# Nanobody changes at the helical face of a DUF2007 domain-containing protein

The nanobody covers a mostly helical surface of a DUF2007 domain-containing protein from Bacteroidota, where hydrophobic side chains lie among acidic and polar ones. All structures and binding outcomes here are predictions, unsupported by any affinity measurement.

Target sequence: MKNSDEITLLYTCSEIDAQVIKDMLEENQIGAMVINSMNSGLVAGFSGGLQGIESKVFVAEKDIDKAKEILEEFKNSLSTES

Starting nanobody: QVQLQESGGGLVQSGGSLRLSCAASRNISSLIMIGWYRQAPGNQRELVASILNSGITNYVDSVKGRFTISRDIAENTVYLQMNSLNPEDTAVYYCKGRQLLGRRLPSYWGKGTQVTVSS

The predicted pose of the binder on its target:
């Protein structure tokens, strides 16, 4: 049984993409929290993590289904050859 | 850039209906989402309804069941059908489009159309 007030992970992506997704979510009245962390590539070895920062986007459980629809819209806009 | 122009506003009696149109200068499929906003005097501009390029819609609670957002891709137009209007719906209605350009999400606004609902 889901707790509607708990947050859950929606997506992990670059910081720039996370801000676009957050903008889209909030415009549609879905609260979003972006948490940035160091990409473990630099910490895990000397291979040189190419990005360095990983962003996690969280939404409330009650919003997850609508948030996934918005996320798919974003992903389709990026990966289509249209 | 994308230019948006609203039409269909006017004066209507309480309980009546209006249909707003938002004509786009470019293919509306290039906009990741399009929305209707409204601003009554003394208030902030607020979302009313939005439609994603995929066709998925969203409505604020105050208009659910009364307003319907839709689009006609061939006509490059987005519509807002407003039924069961009441005086609280009186506002200037704006069309807003968002375009995903690489890593940016610019907004384009229309000039607005006045909707006045008399009691």

Numbering is sequential along each chain and follows no antibody scheme. In the starting model, binder Ile32 and Met33 cover target Met24, while binder Tyr37, Lys96 and Arg98 converge on target Glu27. The binder's CDR2 loop runs along the target helix bearing Lys66, Glu69, Ile70 and Glu73. Each round modifies the best design so far and is compared with it.

## Round 1: Ser50 to Gly, Leu100 to Ile

Ser50 in CDR2 hydrogen-bonds to target Asn28, and Leu100 in CDR3 rests against target Phe74. Changing them to glycine and isoleucine brings a large predicted loss. The variant cannot be placed reliably, perhaps because a hydroxyl is gone or because isoleucine branches closer to the backbone. The starting design stays.

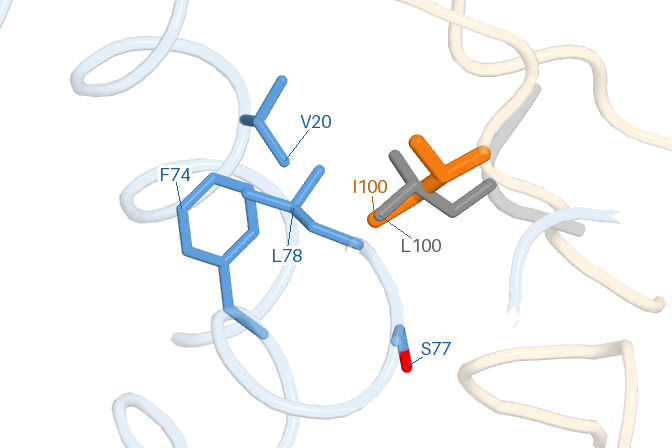
Leu100 to Ile, with the old side chain gray, the new one orange, and target Val20, Phe74, Ser77 and Leu78 blue. Only one of the repeated predictions is pictured each time, with dashes for its possible hydrogen bonds; the description keeps to bonds found in a majority of the models.

## Round 2: Asn53 to Lys, Leu100 to Met

Asn53 in CDR2 makes a backbone hydrogen bond to target Glu73, while Leu100 touches target Phe74. The lysine and methionine variant outperforms in silico and is carried forward.

Lys53 keeps the backbone bond, and Met100 reaches target Val20, Phe74 and Ser77. Binder Arg103 gains a salt bridge to target Asp17 and contact with target Leu78, while binder Leu105 leaves target Asp23. Flexible methionine may fit this patch better, and lysine may suit the acidic surface, but their contributions are not separated.

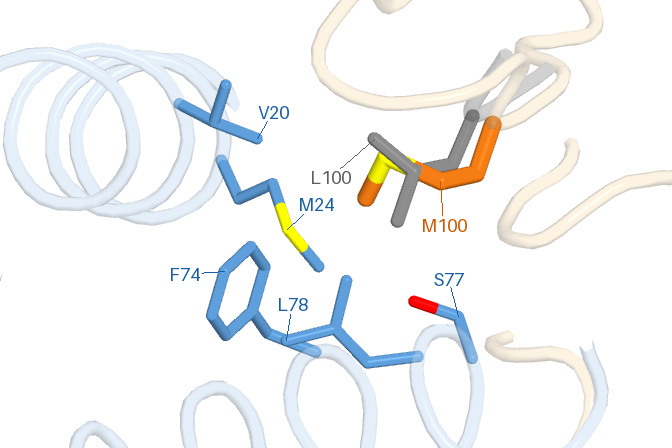
Leu100 to Met beside target Val20, Met24, Phe74, Ser77 and Leu78.

## Round 3: Met33 to Leu, Met100 to Leu

Met33 in CDR1 lies against target Met24, and Met100 spans target Val20, Phe74 and Ser77. Leucine at both positions is expected to reduce affinity sharply and is dropped. No dependable binding arrangement emerges. Since the starting design accommodates Leu100, branching at position 33 is the likelier problem.

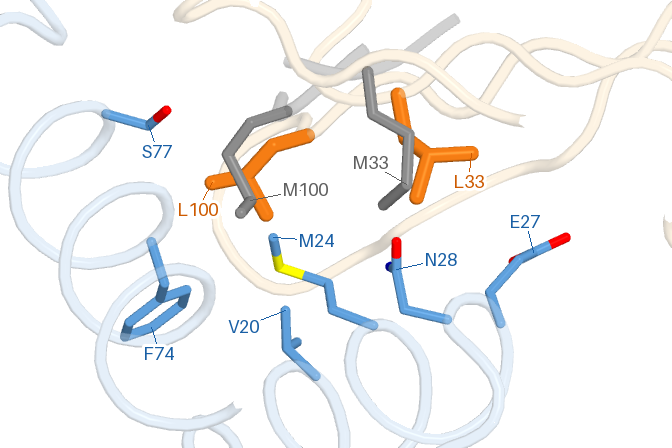
Met100 to Leu and Met33 to Leu near target Val20, Met24, Glu27 and Phe74.

## Round 4: Ile56 to Gln, Asn58 to Leu

In CDR2, Ile56 leans on target Glu69, and Asn58 hydrogen-bonds to the backbone of target Asn28. The variant underperforms badly in silico and is set aside.

Gln56 hydrogen-bonds to target Glu69, and Leu58 touches target Asn28 without bonding. Binder Met33, Lys53 and Met100 lose their respective links to target Met24, Glu73 and Val20, although binder Leu105 picks up the last. Exchanging polar and nonpolar roles here may shift the whole interface.

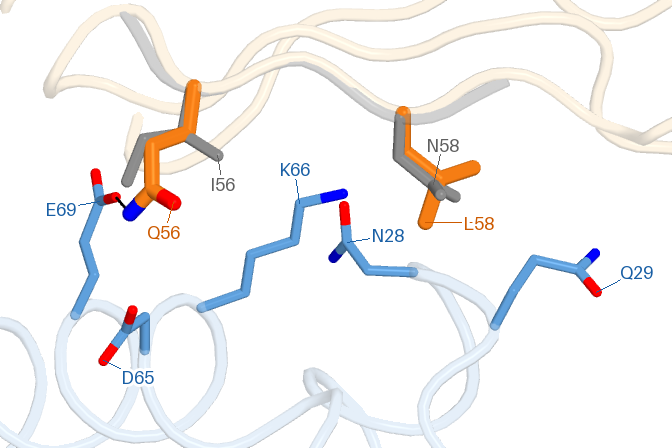
Asn58 to Leu and Ile56 to Gln near target Asn28, Lys66 and Glu69, with the old binder laid onto the new pose.

## Round 5: Ser50 to Pro, Ile56 to Leu

Ser50 bonds to target Asn28, and Ile56 contacts target Glu69. Proline and leucine together are expected to hurt greatly, so neither is kept. The binder's placement becomes uncertain. Proline removes the hydroxyl and may distort the strand, while leucine may not reproduce isoleucine's fit.

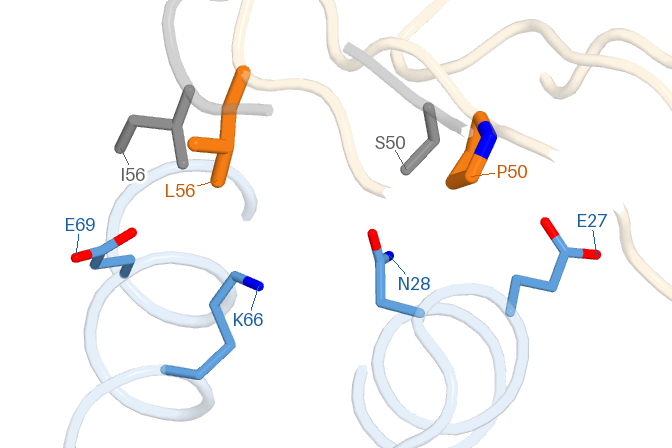
Ile56 to Leu and Ser50 to Pro near target Glu27, Asn28, Lys66 and Glu69.

## Round 6: Ser54 to Arg, Asn58 to Gln

Ser54 in CDR2 holds target Glu73 through backbone and side-chain hydrogen bonds, and Asn58 bonds to target Asn28. A large predicted loss follows, and both changes are discarded. No trustworthy complex is available to inspect, but arginine may be too long to replace serine's close grip, despite its complementary charge.

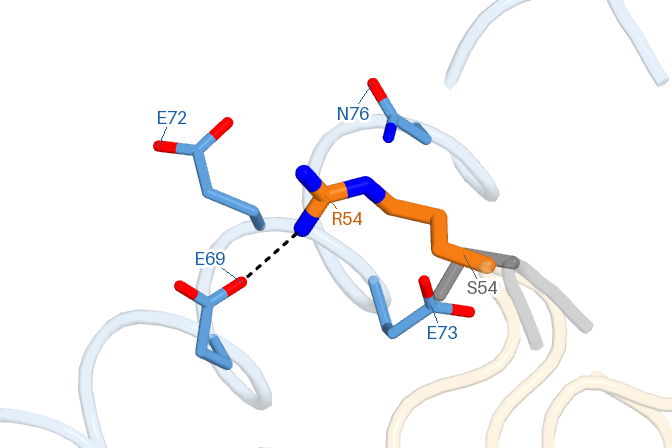
Ser54 to Arg beside target Glu69, Glu72, Glu73 and Asn76.

## Round 7: Lys53 to Pro, Arg103 to Ser

The Lys53 backbone bonds to target Glu73. Arg103 in CDR3 pairs with target Asp17 and touches target Ile16 and Leu78. Replacing both is expected to reduce affinity severely, and the earlier design stands. The binding geometry is unresolved, plausibly because proline lacks a backbone hydrogen-bond donor and serine cannot form a salt bridge.

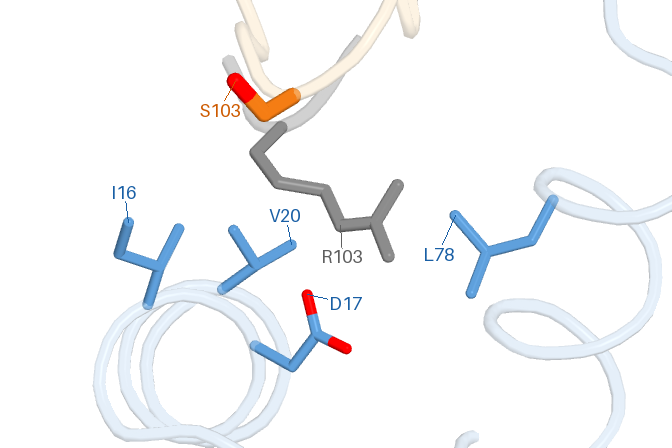
Arg103 to Ser near target Ile16, Asp17 and Leu78, with the variant laid onto the earlier pose.

## Round 8: Ser50 to Thr, Asn58 to Thr

Binder Ser50 and Asn58 both hydrogen-bond to target Asn28. Two threonines yield a predicted gain, making this the best design so far.

Thr50 preserves its bond. Thr58 hydrogen-bonds to target Asn28 and Lys66 and nestles against target Asn28 and Gln29. Threonine's hydroxyl and methyl probably suit this polar edge by combining bonding with compact packing, though the round isolates neither change.

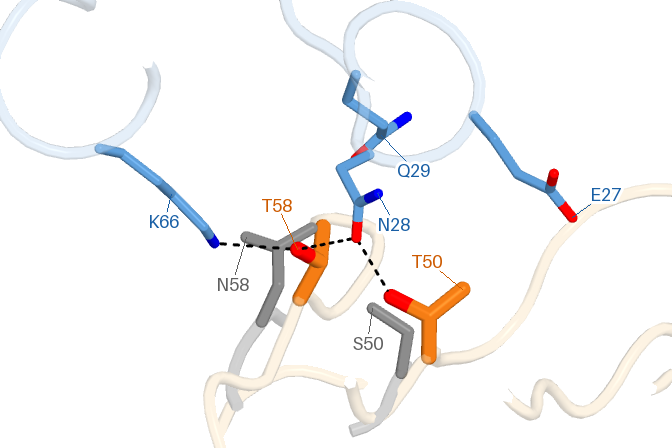
Asn58 to Thr and Ser50 to Thr beside target Glu27, Asn28, Gln29 and Lys66.

## Round 9: Thr58 to Asn, Met100 to Leu

Thr58 links target Asn28 and Lys66, while Met100 covers target Val20, Phe74 and Ser77. Restoring the starting residues leaves predicted binding about level, and the reversions are not adopted.

Asn58 bonds to target Gln29, and Leu100 retains target Phe74 and Ser77. Binder Arg103 leaves target Leu78, while binder Leu105 meets target Asp23. The new contacts may offset those lost.

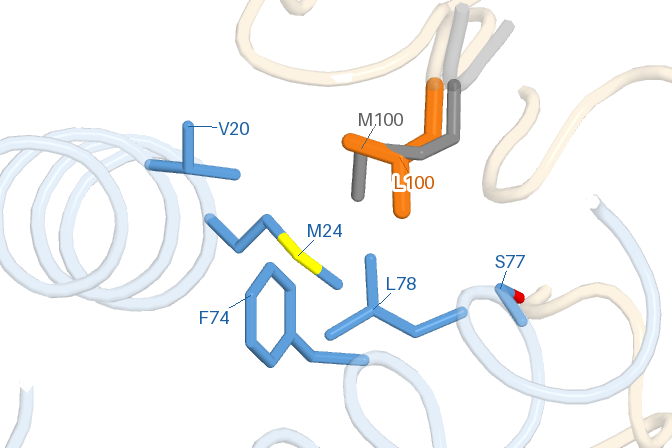
Met100 to Leu among target Val20, Met24, Phe74, Ser77 and Leu78.

## Round 10: Ile56 to His, Leu105 to Trp

Ile56 sits against target Glu69, and Leu105 in CDR3 against target Val20. With aromatic rings at both sites, the design underperforms heavily in silico and is dropped. It finds no convincing position on the target, possibly because one or both rings crowd surfaces suited to aliphatic side chains.

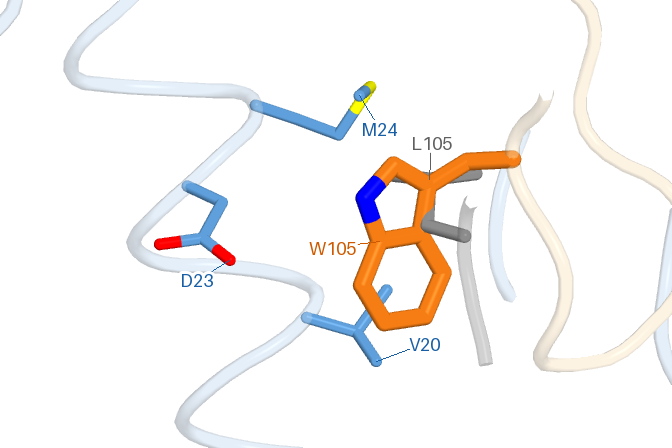
Leu105 to Trp beside target Val20, Asp23 and Met24.

## Round 11: Thr58 to Asn, Gly102 to Arg

Thr58 bonds to target Asn28 and Lys66, whereas Gly102 in CDR3 only grazes target Leu78 and Glu81. Expected affinity is essentially unchanged, so neither change is kept. Asn58 rests on target Asn28, and Arg102 finds no lasting partner. A new backbone hydrogen bond from binder Tyr59 to target Gln29 may compensate for the missing threonine bonds.

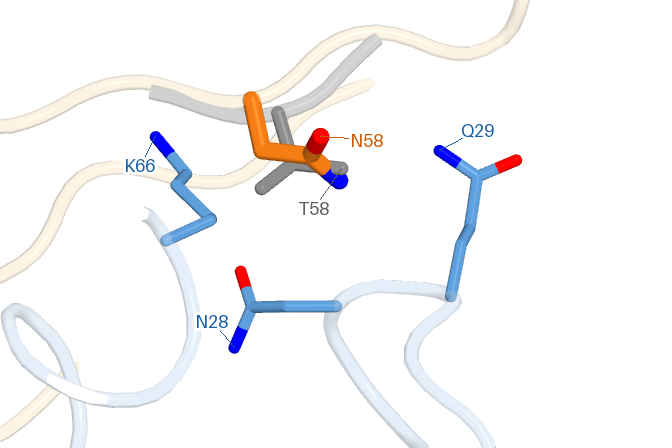
Thr58 to Asn beside target Asn28, Gln29 and Lys66.

## Round 12: Met33 to Phe, Ile56 to Gly

Met33 contacts target Met24 and Glu27, and Ile56 contacts target Glu69. This pair of changes is expected to hurt substantially and goes no further.

Phe33 keeps both partners, but Gly56 merely brushes target Lys66 and Glu69, and binder Thr58 loses both hydrogen bonds. Removing isoleucine may loosen CDR2, although phenylalanine's bulk could also contribute.

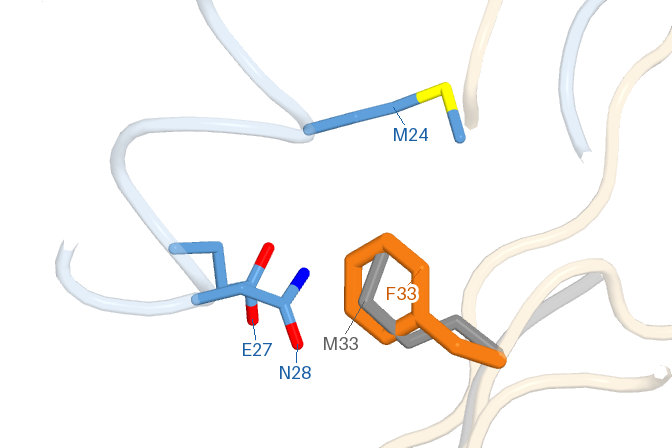
Met33 to Phe beside target Met24, Glu27 and Asn28.

## Round 13: Lys96 to His, Arg103 to Phe

In CDR3, Lys96 and Arg103 form salt bridges with target Glu27 and Asp17, respectively. The predicted loss on replacing them is large, and both original residues stay. Modelling settles on no reliable complex. Mostly neutral histidine and nonpolar phenylalanine probably complement these carboxylates poorly.

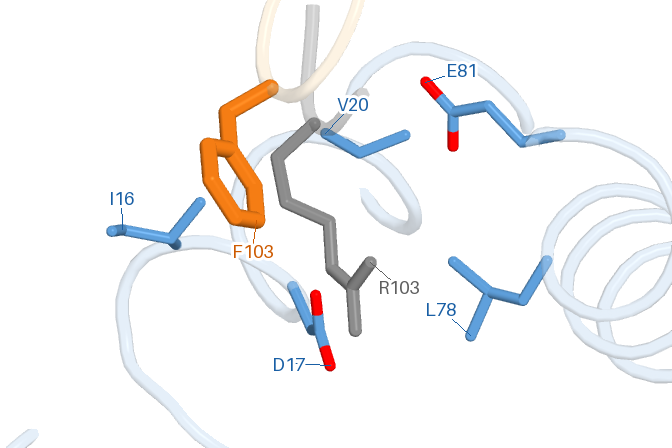
Arg103 to Phe near target Ile16, Asp17, Val20, Leu78 and Glu81.

## Round 14: Lys53 to Asn, Thr58 to Asn

Lys53 bonds through its backbone to target Glu73, and Thr58 bonds to target Asn28 and Lys66. The asparagine pair performs comparably in silico, leaving the best design so far in place.

Asn53 keeps the backbone bond, suggesting that lysine's charge is dispensable. Asn58 touches target Asn28 and bonds to target Gln29, with which binder Tyr59 also gains a backbone bond.

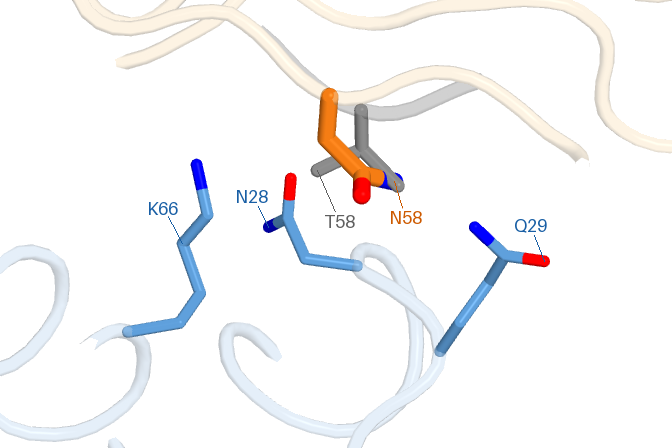
Thr58 to Asn near target Asn28, Gln29 and Lys66.

## Round 15: Leu101 to Tyr, Gly102 to Arg

Leu101 in CDR3 has no persistent target contact, and Gly102 only skims target Leu78 and Glu81. Tyrosine and arginine together are expected to enhance affinity, and both are carried forward.

Neither new residue engages the target steadily. Binder Leu52, Arg98 and Arg103 even lose packing against target Glu73, Glu27 and Ile16, respectively. The contacts do not explain this gain.

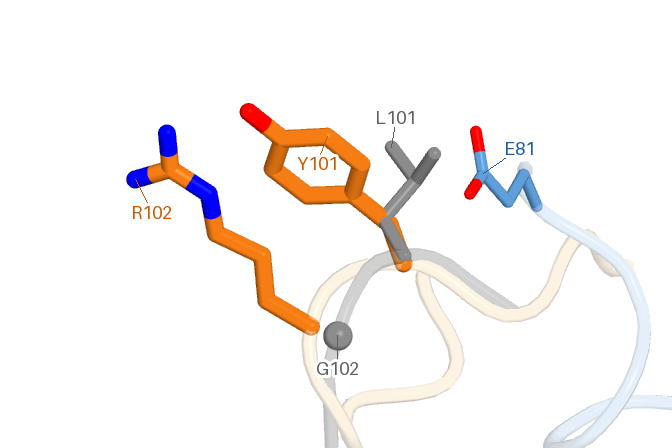
Gly102 to Arg and Leu101 to Tyr with target Glu81.

## Round 16: Ser30 to Ile, Pro106 to Ile

Neither Ser30 in CDR1 nor Pro106 in CDR3 consistently touches the target. Isoleucine at both makes little predicted difference and is not retained. Both new side chains also lack steady contact, which may explain the tolerance, although binder Leu52 and Leu105 regain target Glu73 and Asp23, respectively.

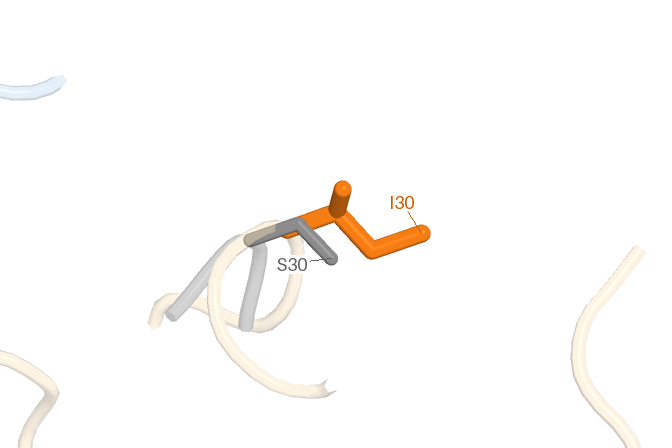
Ser30 to Ile, with no target residue close enough to be drawn.

## Round 17: Ile56 to Arg, Met100 to Asn

Ile56 adjoins target Glu69, and Met100 lies across target Val20, Phe74 and Ser77. The changes produce a steep predicted loss and are discarded. No well-defined binding mode results. Asparagine probably suits the largely hydrophobic patch poorly, and arginine's charge may not replace isoleucine's packing.

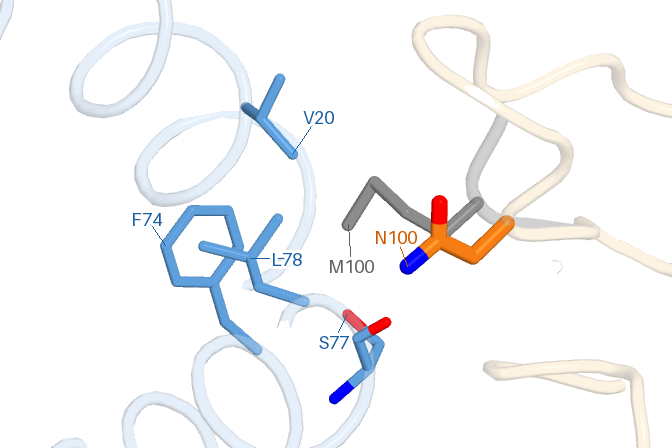
Met100 to Asn near target Val20, Phe74, Ser77 and Leu78, with the variant laid onto the earlier pose.

## The combined changes

The best design comes from round 15 and far outperforms the start in silico, with a confidently modelled interface. It carries Ser50 to Thr, Asn53 to Lys, Asn58 to Thr, Leu100 to Met, Leu101 to Tyr and Gly102 to Arg.

Final nanobody: QVQLQESGGGLVQSGGSLRLSCAASRNISSLIMIGWYRQAPGNQRELVATILKSGITTYVDSVKGRFTISRDIAENTVYLQMNSLNPEDTAVYYCKGRQMYRRRLPSYWGKGTQVTVSS

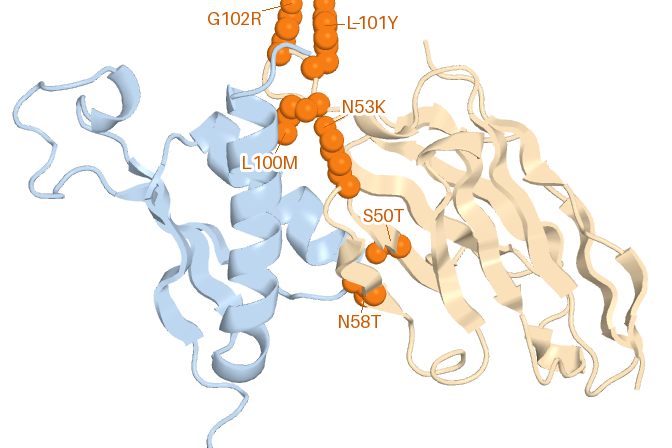
The final complex, with the target pale blue, the binder pale orange and side chains that differ from the start as orange spheres.

## What the predictions favor

The predictions favor aliphatic packing bordered by positive charge. Binder Ile32, Met33, Met100 and Leu105 cover the patch around target Val20, Met24 and Phe74, with leucine also workable at binder position 100. Binder Lys96 and Arg98 pair with target Glu27, supported by binder Tyr37, while binder Arg98 and Arg103 engage target Asp23 and Asp17, respectively.

In CDR2, the models prefer small hydroxyl side chains: Thr50 toward target Asn28, Ser54 toward target Glu73, and Thr58 between target Asn28 and Lys66. Asparagine is tolerated at binder positions 53 and 58. Binder Leu52 and Ile56 supply packing against target Ile70 and Glu69. In CDR3, Tyr101 with Arg102 is expected to help for reasons that remain unclear.

Because changes come in pairs, individual blame is uncertain, but every variant replacing binder Ile56 shows a large predicted loss. The predictions also argue against replacing the binder's Met33, removing its CDR3 salt bridges, putting proline or glycine at CDR2 contacts, adding bulk at positions 54 or 105, and making position 100 polar.